Biochemist: A histidine sits in a loop of the site this antibody Fv faces, on a GNAT family N-acetyltransferase from Clostridia.

The target is: MNIRFAEIKDRELLISYDKHISKEEMRNIIQQSRIILVEDHNQFVGWLRYNLFWDHTPFINMLYILEEYRGKGFGRQVVEFWENEMRPQEASV

The starting Fv is: VH: EVKLVESGGGLVQPGGSLTLSCATSGFTDNSDWQYWVRQTPEKRLEWVAYITGIDDDKYYSDAVKGRFTISRDNAKNTLFLQMSRLKSEDTAVYYCARDKHNRLKYWGQGTSVTVSS VL: DVVMTQTPLSLPVSLGDQASISCRSSQSLDNSNYVTFLHWYLQKPGQSPKLLIYKVSFRASGVPDRFSGSGSGTDFTLKISRVEAEDLGVYFCSQISHKGQTTFGGGTKLEIK

The two are predicted to dock like this:
């Protein structure tokens, strides 16, 4: 299982799946690191798209696990990944 | 539940025009890509045209480009295919279909178009 | 365009037999980095096509487990382990690109001997 921020190479795939945003906005969202992909055994499993409410409060706009991969804990894991990315990180000494 | 119902087919002479309609119901959003697919008398399936979701881009197969126009009215949940300069090769059963994640998951029952002298 | 070639065109069977249908594409369908949009449809007599198998091997909702799909690259197979009367009809393979262009095989008619 691999959970990662989407890259520009993922744009065409995401346009074909995430129907609620335009192709231009998809490019912008990828560049802003606002989409997280879930992959398993080199297969596309689902995605999470989020925004910043009032420019600073993260808000999940879309969380979708493909029908054939549901009930396997992928949804929980991507939300946990997102929560960890949204937390302020402590400084290392 | 989900329904797709085509109408507007019939017998028409070469060079004639028809407009097909596809009434849809039971879908919770209008972002799905929507297709016209035809089945020839030889039973071959051929895509004709499709319209994308929020971008509203329209695409046509080479066989119909410049002669057919796809459109939709989301307020009426209706997909249209305007056909002009019809040829005998356009004789087919025309299905509307709705894409879900790069597969045509929902199909109507089809409407028959016959182009004959 | 991607040409899809099905064999055989007609497949006569007895009920209870295993059936196997081949689909070949003119180019590799391993194109999208991690998704293969190769699908199978069944069109029963007097009906529209109905999705049967999607993404090579996933059964659509309500499809019995006697149906299985396999393959990669350019070569794909649909198998029915024990043919029943309700399985009769015409089977189509198809591919679709991320851009939405789709092509279909010529169909395989599954019929009783």
């Amino acid at each position: 299982m691999n959970i990662r921020f989407a890259e520009i190479k993922d744009r065409e795939l995401l346009i074909s799946y995430d129907k609620h945003i335009s192709k231009e906005e998809m490019r912008n969202i990828i560049q802003q690191s606002r989409i997280i992909l879930v992959e398993d055994h080199n297969q596309f499993v689902g995605w999470l798209r989020y925004n910043l409410f009032w420019d600073h409060t993260p808000f999940i706009n879309m969380l979708y696990i493909l029908e054939e991969y549901r009930g396997k804990g992928f949804g929980r894991q991507v939300v946990e990944f997102w929560e960890n990315e949204m937390r302020p990180q402590e400084a290392s000494v | 539940e989900v329904k797709l119902v085509e109408s507007g087919g019939g017998l028409v002479q070469p060079g004639g025009s028809l407009t097909l309609s596809c009434a849809t119901s039971g879908f919770t959003d209008n972002s799905d890509w929507q297709y016209w697919v035809r089945q020839t008398p030889e039973k071959r399936l051929e895509w004709v045209a499709y319209i994308t979701g929020i971008d509203d881009d329209k695409y046509y197969s080479d066989a119909v480009k410049g002669r057919f126009t796809i459109s939709r009215d989301n307020a009426k949940n209706t997909l249209f295919l305007q056909m002009s300069r019809l040829k005998s090769e356009d004789t087919a059963v025309y299905y509307c279909a709705r894409d879900k994640h790069n597969r045509l998951k929902y199909w109507g029952q089809g409407t028959s178009v016959t182009v004959s002298s | 365009d991607v040409v899809m070639t099905q064999t055989p065109l007609s497949l006569p069977v007895s009920l209870g037999d295993q059936a196997s249908i081949s689909c070949r594409s003119s180019q590799s369908l391993d194109n999208s980095n991690y998704v293969t949009f190769l699908h199978w449809y069944l069109q029963k007599p007097g009906q529209s096509p109905k999705l049967l198998i999607y993404k090579v091997s996933f059964r659509a909702s309500g499809v019995p487990d006697r149906f299985s799909g396999s393959g990669s690259g350019t070569d794909f197979t649909l198998k029915i382990s024990r043919v029943e009367a309700e399985d009769l009809g015409v089977y189509f393979c198809s591919q679709i690109s991320h851009k939405g262009q789709t092509t279909f095989g010529g169909g395989t008619k599954l019929e009783i001997k």

Structural biologist: That is His20. Binder residues carry VH or VL, the rest are the target's, and numbering is sequential along each chain. All structures and outcomes here come from computed predictions, not measurements.

Biochemist: Do VH Asp55→Glu and VL Tyr54→Trp help or hurt?

Structural biologist: They hurt badly in the prediction. VH Asp55, in CDR-H2, hydrogen-bonds to the Lys23 backbone, and framework VL Tyr54 to Glu68. The larger pair yields no reliable pose, and neither can be blamed alone. The start remains the template, our best design so far.

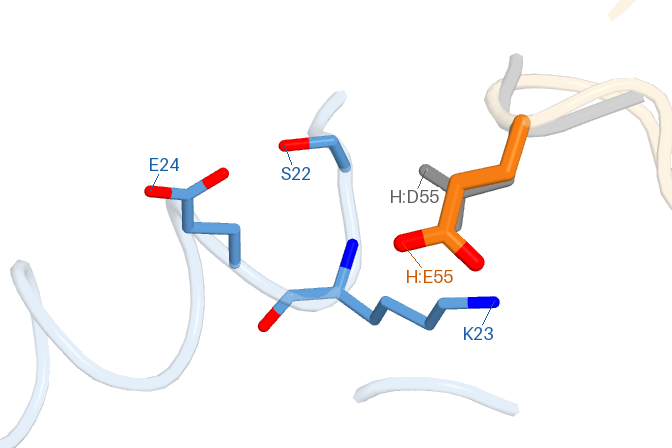
VH Asp55→Glu, overlaid on the earlier pose, with the old side chain gray, the new orange, and target Ser22, Lys23 and Glu24 blue. The close-ups each come from a single predicted structure, whose polar contacts are dashed; some don't hold up in repeat predictions, and the text doesn't count them.

Biochemist: Does the Fv bind better with VH Arg103→Ile?

Structural biologist: No, predicted binding is far worse. This CDR-H3 arginine only grazes Glu67 and Glu68, yet the variant cannot be placed with confidence. Its charge may matter beside that acidic helix.

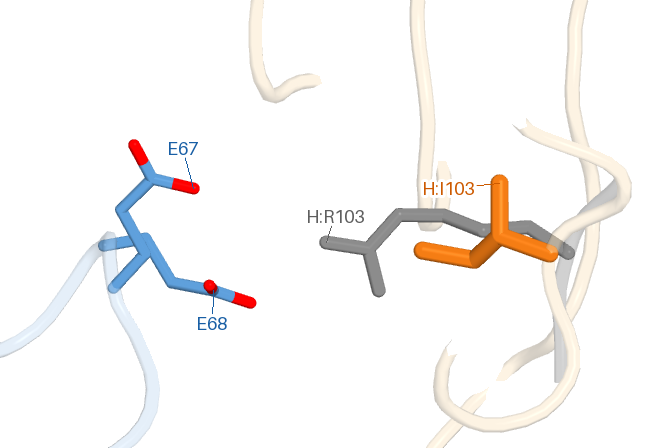
VH Arg103→Ile beside Glu67 and Glu68.

Biochemist: Does binding rise after VH Ile54→Val and VH Lys100→Tyr?

Structural biologist: Yes, it is predicted to rise, and both enter the template. The valine still rests against His20 and Ser22. The lysine had no steady partner, whereas the tyrosine hydrogen-bonds to Tyr64 and Glu67, although VH Lys105 loses its Glu67 salt bridge. Either substitution could carry the gain.

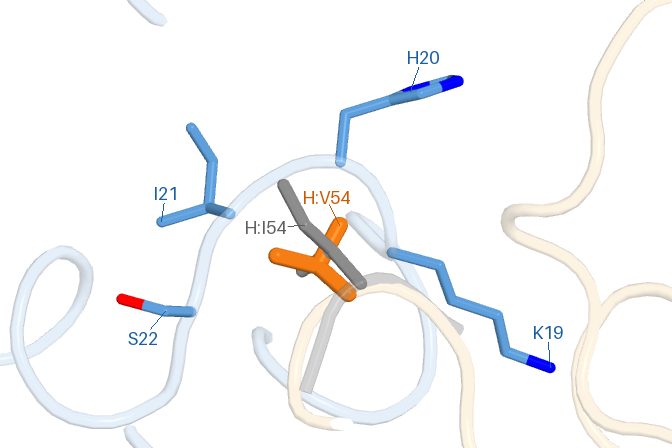
VH Ile54→Val with Lys19, His20, Ile21 and Ser22.

Biochemist: Where does VH Ser31→Ala with VL Phe58→Thr land?

Structural biologist: Below the template, as modelled. The CDR-H1 alanine keeps the Lys19 contact and adds His20, but the CDR-L2 threonine gives up the ring's packing against Glu68. That loss may contribute, as may the broken bond between VH Tyr100 and Glu67.

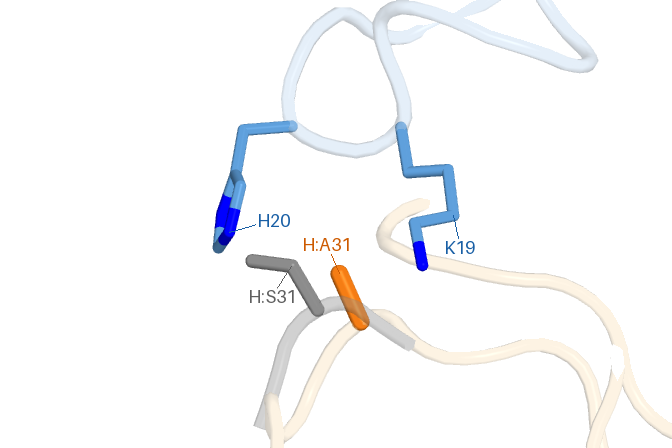
VH Ser31→Ala near Lys19 and His20.

Biochemist: Does VH Asn102→Asp help or hurt?

Structural biologist: It hurts predicted binding greatly. This CDR-H3 residue trades its Ser16 hydrogen bond for one to Tyr17, while VL Phe37 loses contact with Tyr17. The shape hardly changes, so I suspect the new charge or the missing amide donor.

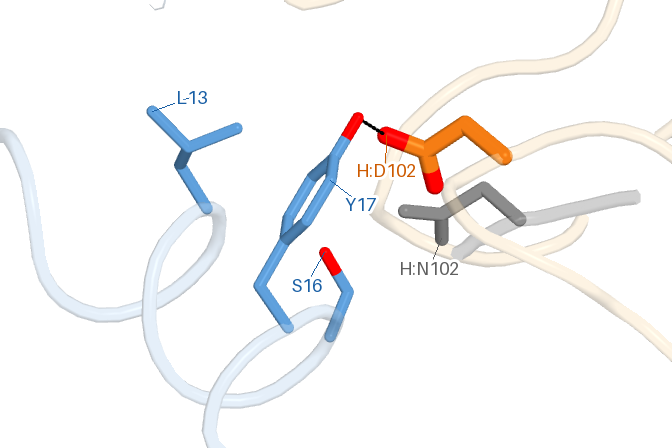
VH Asn102→Asp with Leu13, Ser16 and Tyr17.

Biochemist: Is binding better with VH His101→Glu?

Structural biologist: Yes, it is computed to be better, and the template takes it. The glutamate keeps the histidine's packing against Tyr17 and Tyr64, adds Leu66, hydrogen-bonds to Tyr64 and the Glu67 backbone, and forms a salt bridge with Arg70. That apparently outweighs having Glu67 and Glu68 nearby, and VH Tyr100 losing its bonds to Tyr64 and Glu67.

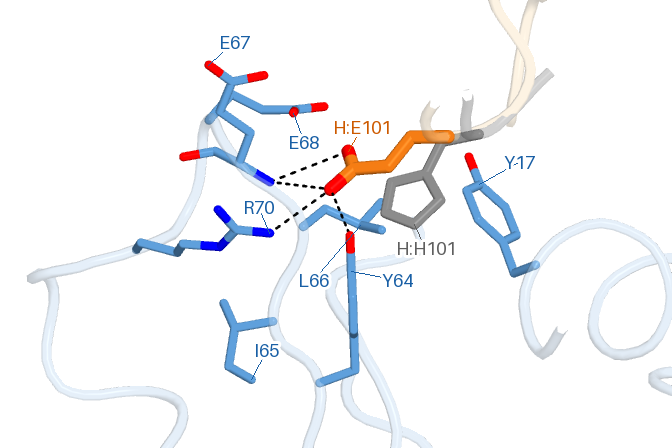
VH His101→Glu among Tyr17, Tyr64, Leu66, Glu67 and Arg70.

Biochemist: Tell me whether binding rises after VL Tyr34→Arg and VL Gln101→Val.

Structural biologist: No, it stays flat in the prediction, so neither is kept. In CDR-L1, packing against Asn42 and Gln43 gives way to salt bridges with Asp10 and Glu39, perhaps offset by repulsion from Arg4. VL position 101 has no steady contact either way.

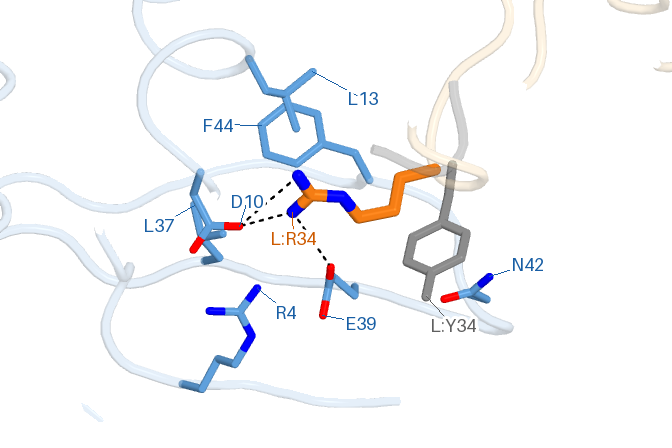
VL Tyr34→Arg with Arg4, Asp10, Glu39, Asn42 and Phe44.

Biochemist: Where do VH Asp55→Ser and VH Glu101→Trp put us?

Structural biologist: Far below the template in the prediction, with no trustworthy pose. This step removes the acids that pair with Lys23 and Arg70, and tryptophan may be too bulky beside Tyr17 and Tyr64. Their effects cannot be separated.

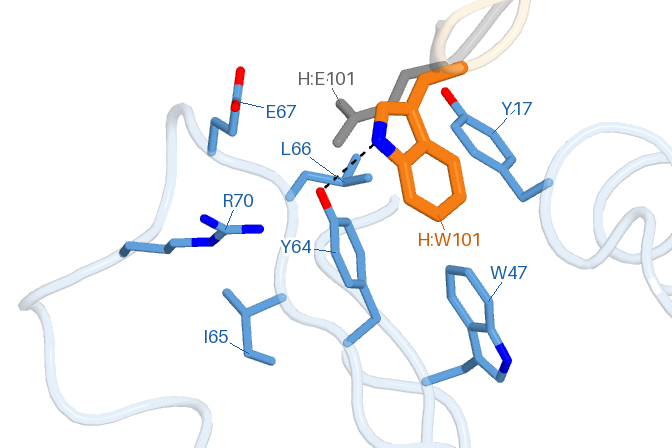
VH Glu101→Trp among Tyr17, Tyr64, Leu66 and Arg70.

Biochemist: Do VH Asp99→Gln and VL Val35→Leu help or hurt?

Structural biologist: Neither, as modelled, so the template stands. The glutamine gives up a salt bridge to Lys19, while the leucine settles against Leu13 and Phe44, which valine hardly reached. A loss and a gain may cancel.

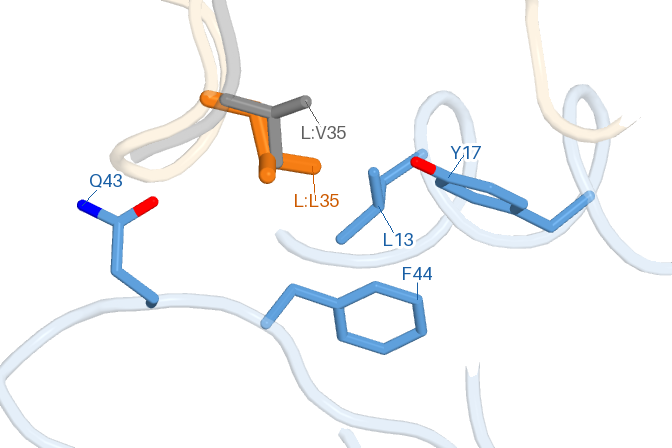
VL Val35→Leu near Leu13 and Phe44.

Biochemist: Does the Fv bind better with VL Lys99→Arg?

Structural biologist: No, expected binding is about the same, and lysine stays. It only brushes Glu12 from CDR-L3, and arginine finds no lasting partner.

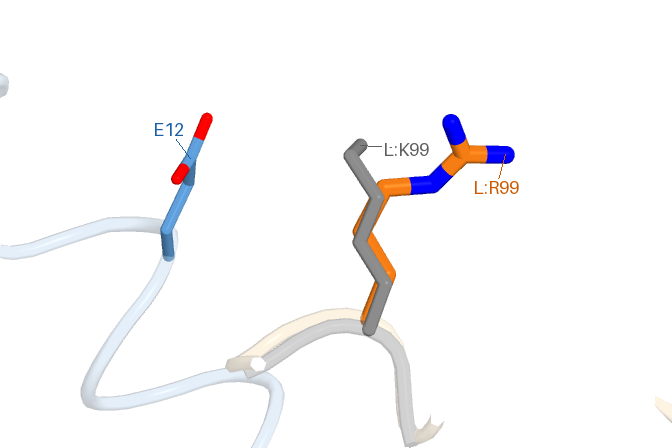
VL Lys99→Arg with Glu12.

Biochemist: Does binding rise after VH Asp29→Glu and VH Asp57→Asn?

Structural biologist: No, it is predicted to fall. The CDR-H1 glutamate touches His20 without the former hydrogen bond. In CDR-H2, the neutral asparagine loses the Lys23 salt bridge, and VH Asp55 loses its own too. Either site could be responsible.

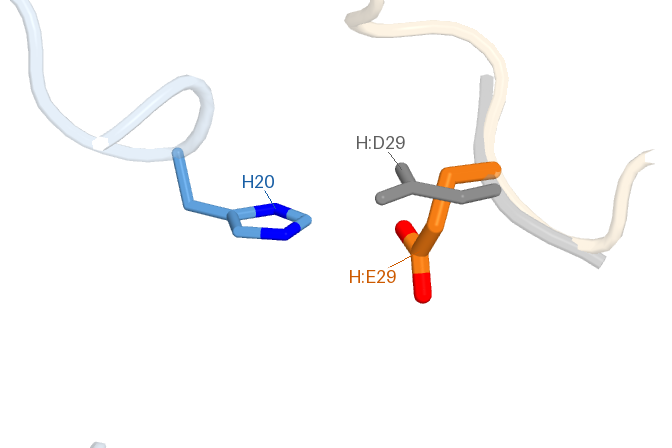
VH Asp29→Glu beside His20.

Biochemist: Where does VH Tyr100→Phe land?

Structural biologist: On par with the template in the prediction, so tyrosine remains. The ring still lies against Glu67, and the hydroxyl's bond to Arg70 appears dispensable.

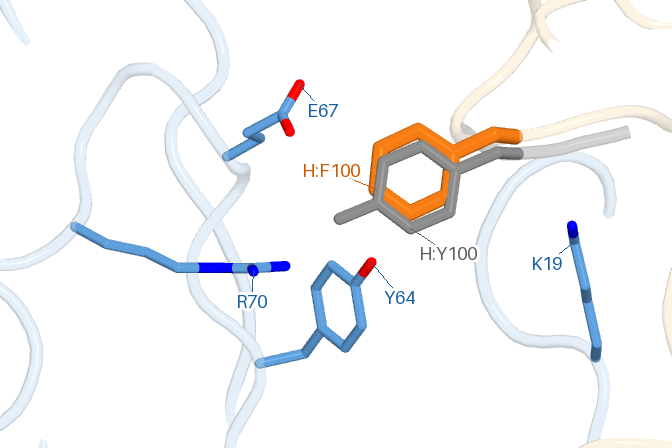
VH Tyr100→Phe with Lys19, Tyr64, Glu67 and Arg70.

Biochemist: Does VH Asp29→Glu alone help or hurt?

Structural biologist: Neither, by the computation, and it is not kept. The longer acid still hydrogen-bonds to His20. That points to VH Asp57→Asn as the likelier cause of the earlier pair's decline.

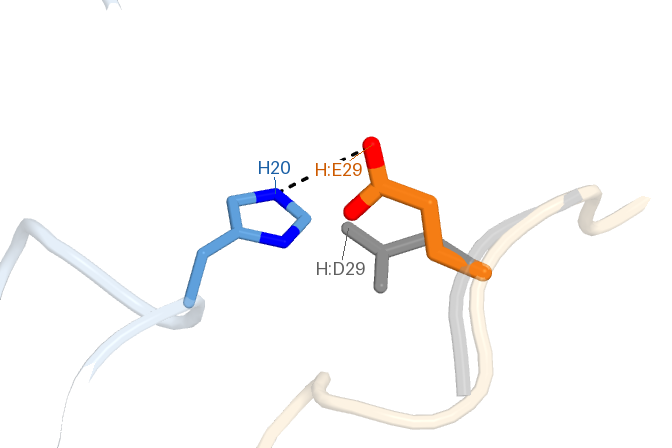
VH Asp29→Glu with His20.

Biochemist: Is binding better with VL His98→Leu?

Structural biologist: Yes, predicted binding is better, and leucine joins the template. The histidine lay against Leu13; the leucine covers both Glu12 and Leu13, and neighbouring VL Lys99 now rests on Glu12. A nonpolar side chain probably fits this helix face more closely.

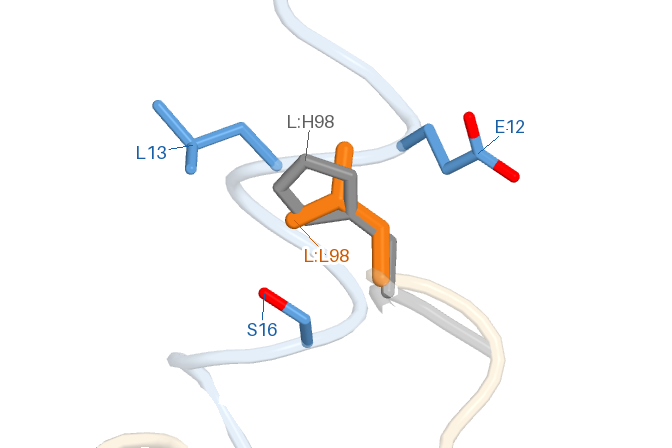
VL His98→Leu with Glu12, Leu13 and Ser16.

Biochemist: Tell me whether binding rises after VH Asn102→Pro.

Structural biologist: No, it falls steeply in the prediction. Proline still touches Ser16 and Tyr17 but loses the Ser16 hydrogen bond. VH Asp99 also loses its Lys19 salt bridge, and VH Glu101 its Leu66 contact, suggesting that the rigid ring reshapes CDR-H3.

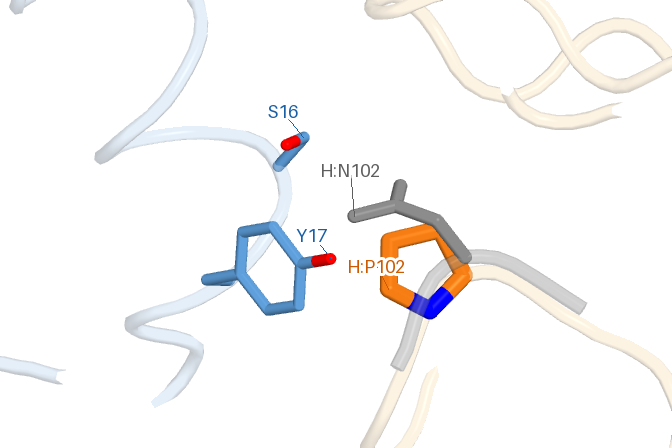
VH Asn102→Pro beside Ser16 and Tyr17.

Biochemist: Where does VH Asp55→Tyr land?

Structural biologist: Below the template, as modelled. Tyrosine keeps the Ser22 contact but loses the salt bridge and backbone hydrogen bond to Lys23, and VH Asp57 loses its bridge too. A new bond from VH Tyr59 to Lys23 seemingly cannot compensate.

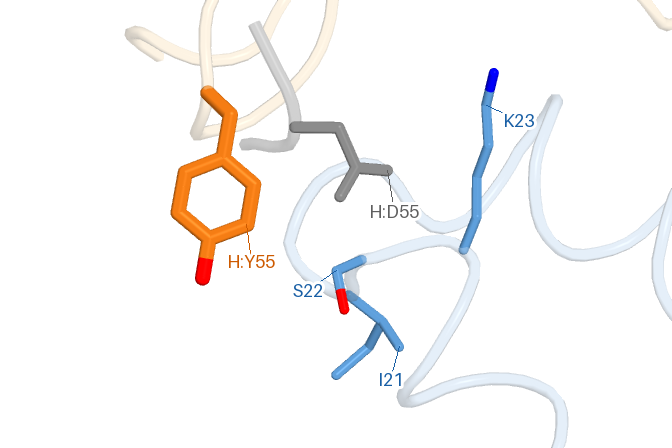
VH Asp55→Tyr with Ile21, Ser22 and Lys23.

Biochemist: On the present template, does VH Asn102→Asp help or hurt?

Structural biologist: It hurts predicted binding again, though less severely. The Ser16 hydrogen bond and the packing against Ser16 and Tyr17 survive, so the contacts don't explain it. The added charge may be the cost.

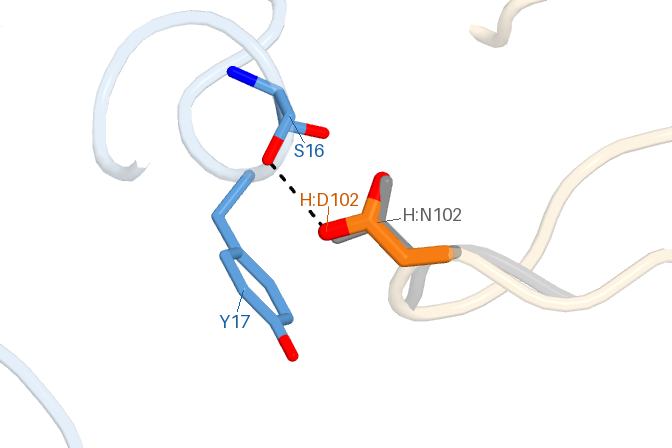
VH Asn102→Asp beside Ser16 and Tyr17.

Biochemist: Which design comes out best?

Structural biologist: The one carrying VH Ile54→Val, VH Lys100→Tyr, VH His101→Glu and VL His98→Leu. It is predicted to bind far better than the start, with a confidently modelled interface.

Its sequence is: VH: EVKLVESGGGLVQPGGSLTLSCATSGFTDNSDWQYWVRQTPEKRLEWVAYITGVDDDKYYSDAVKGRFTISRDNAKNTLFLQMSRLKSEDTAVYYCARDYENRLKYWGQGTSVTVSS VL: DVVMTQTPLSLPVSLGDQASISCRSSQSLDNSNYVTFLHWYLQKPGQSPKLLIYKVSFRASGVPDRFSGSGSGTDFTLKISRVEAEDLGVYFCSQISLKGQTTFGGGTKLEIK

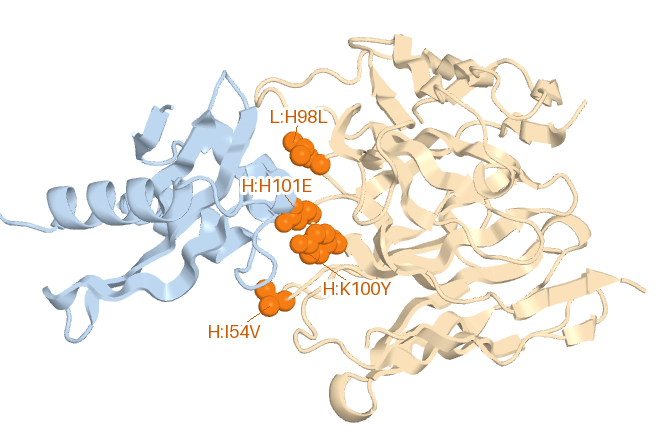
The final complex, with the target pale blue, the binder pale orange and side chains that differ from the start as orange spheres.

Biochemist: So what does this target want from a binder?

Structural biologist: The predictions favor acids facing its basic residues: glutamate at VH 101, reaching Arg70 and Tyr64, and aspartates at VH 55 and VH 57 around Lys23. Along the helix from Glu12 to Tyr17, they favor uncharged partners, leucine at VL 98 and asparagine at VH 102. Beside Glu67 and Glu68, they favor keeping VH Arg103, and accept tyrosine or phenylalanine at VH 100. VL Tyr54 and VL Phe58 also seem worth keeping, though they, like VH Asp57, change only in paired substitutions.

They argue against aspartate or proline at VH 102, isoleucine at VH 103, and stripping acids from around Lys23. Conservative swaps at VH 29 and VL 99 make little difference, and extra salt bridges, like those from VL Arg34, do not guarantee better predicted binding.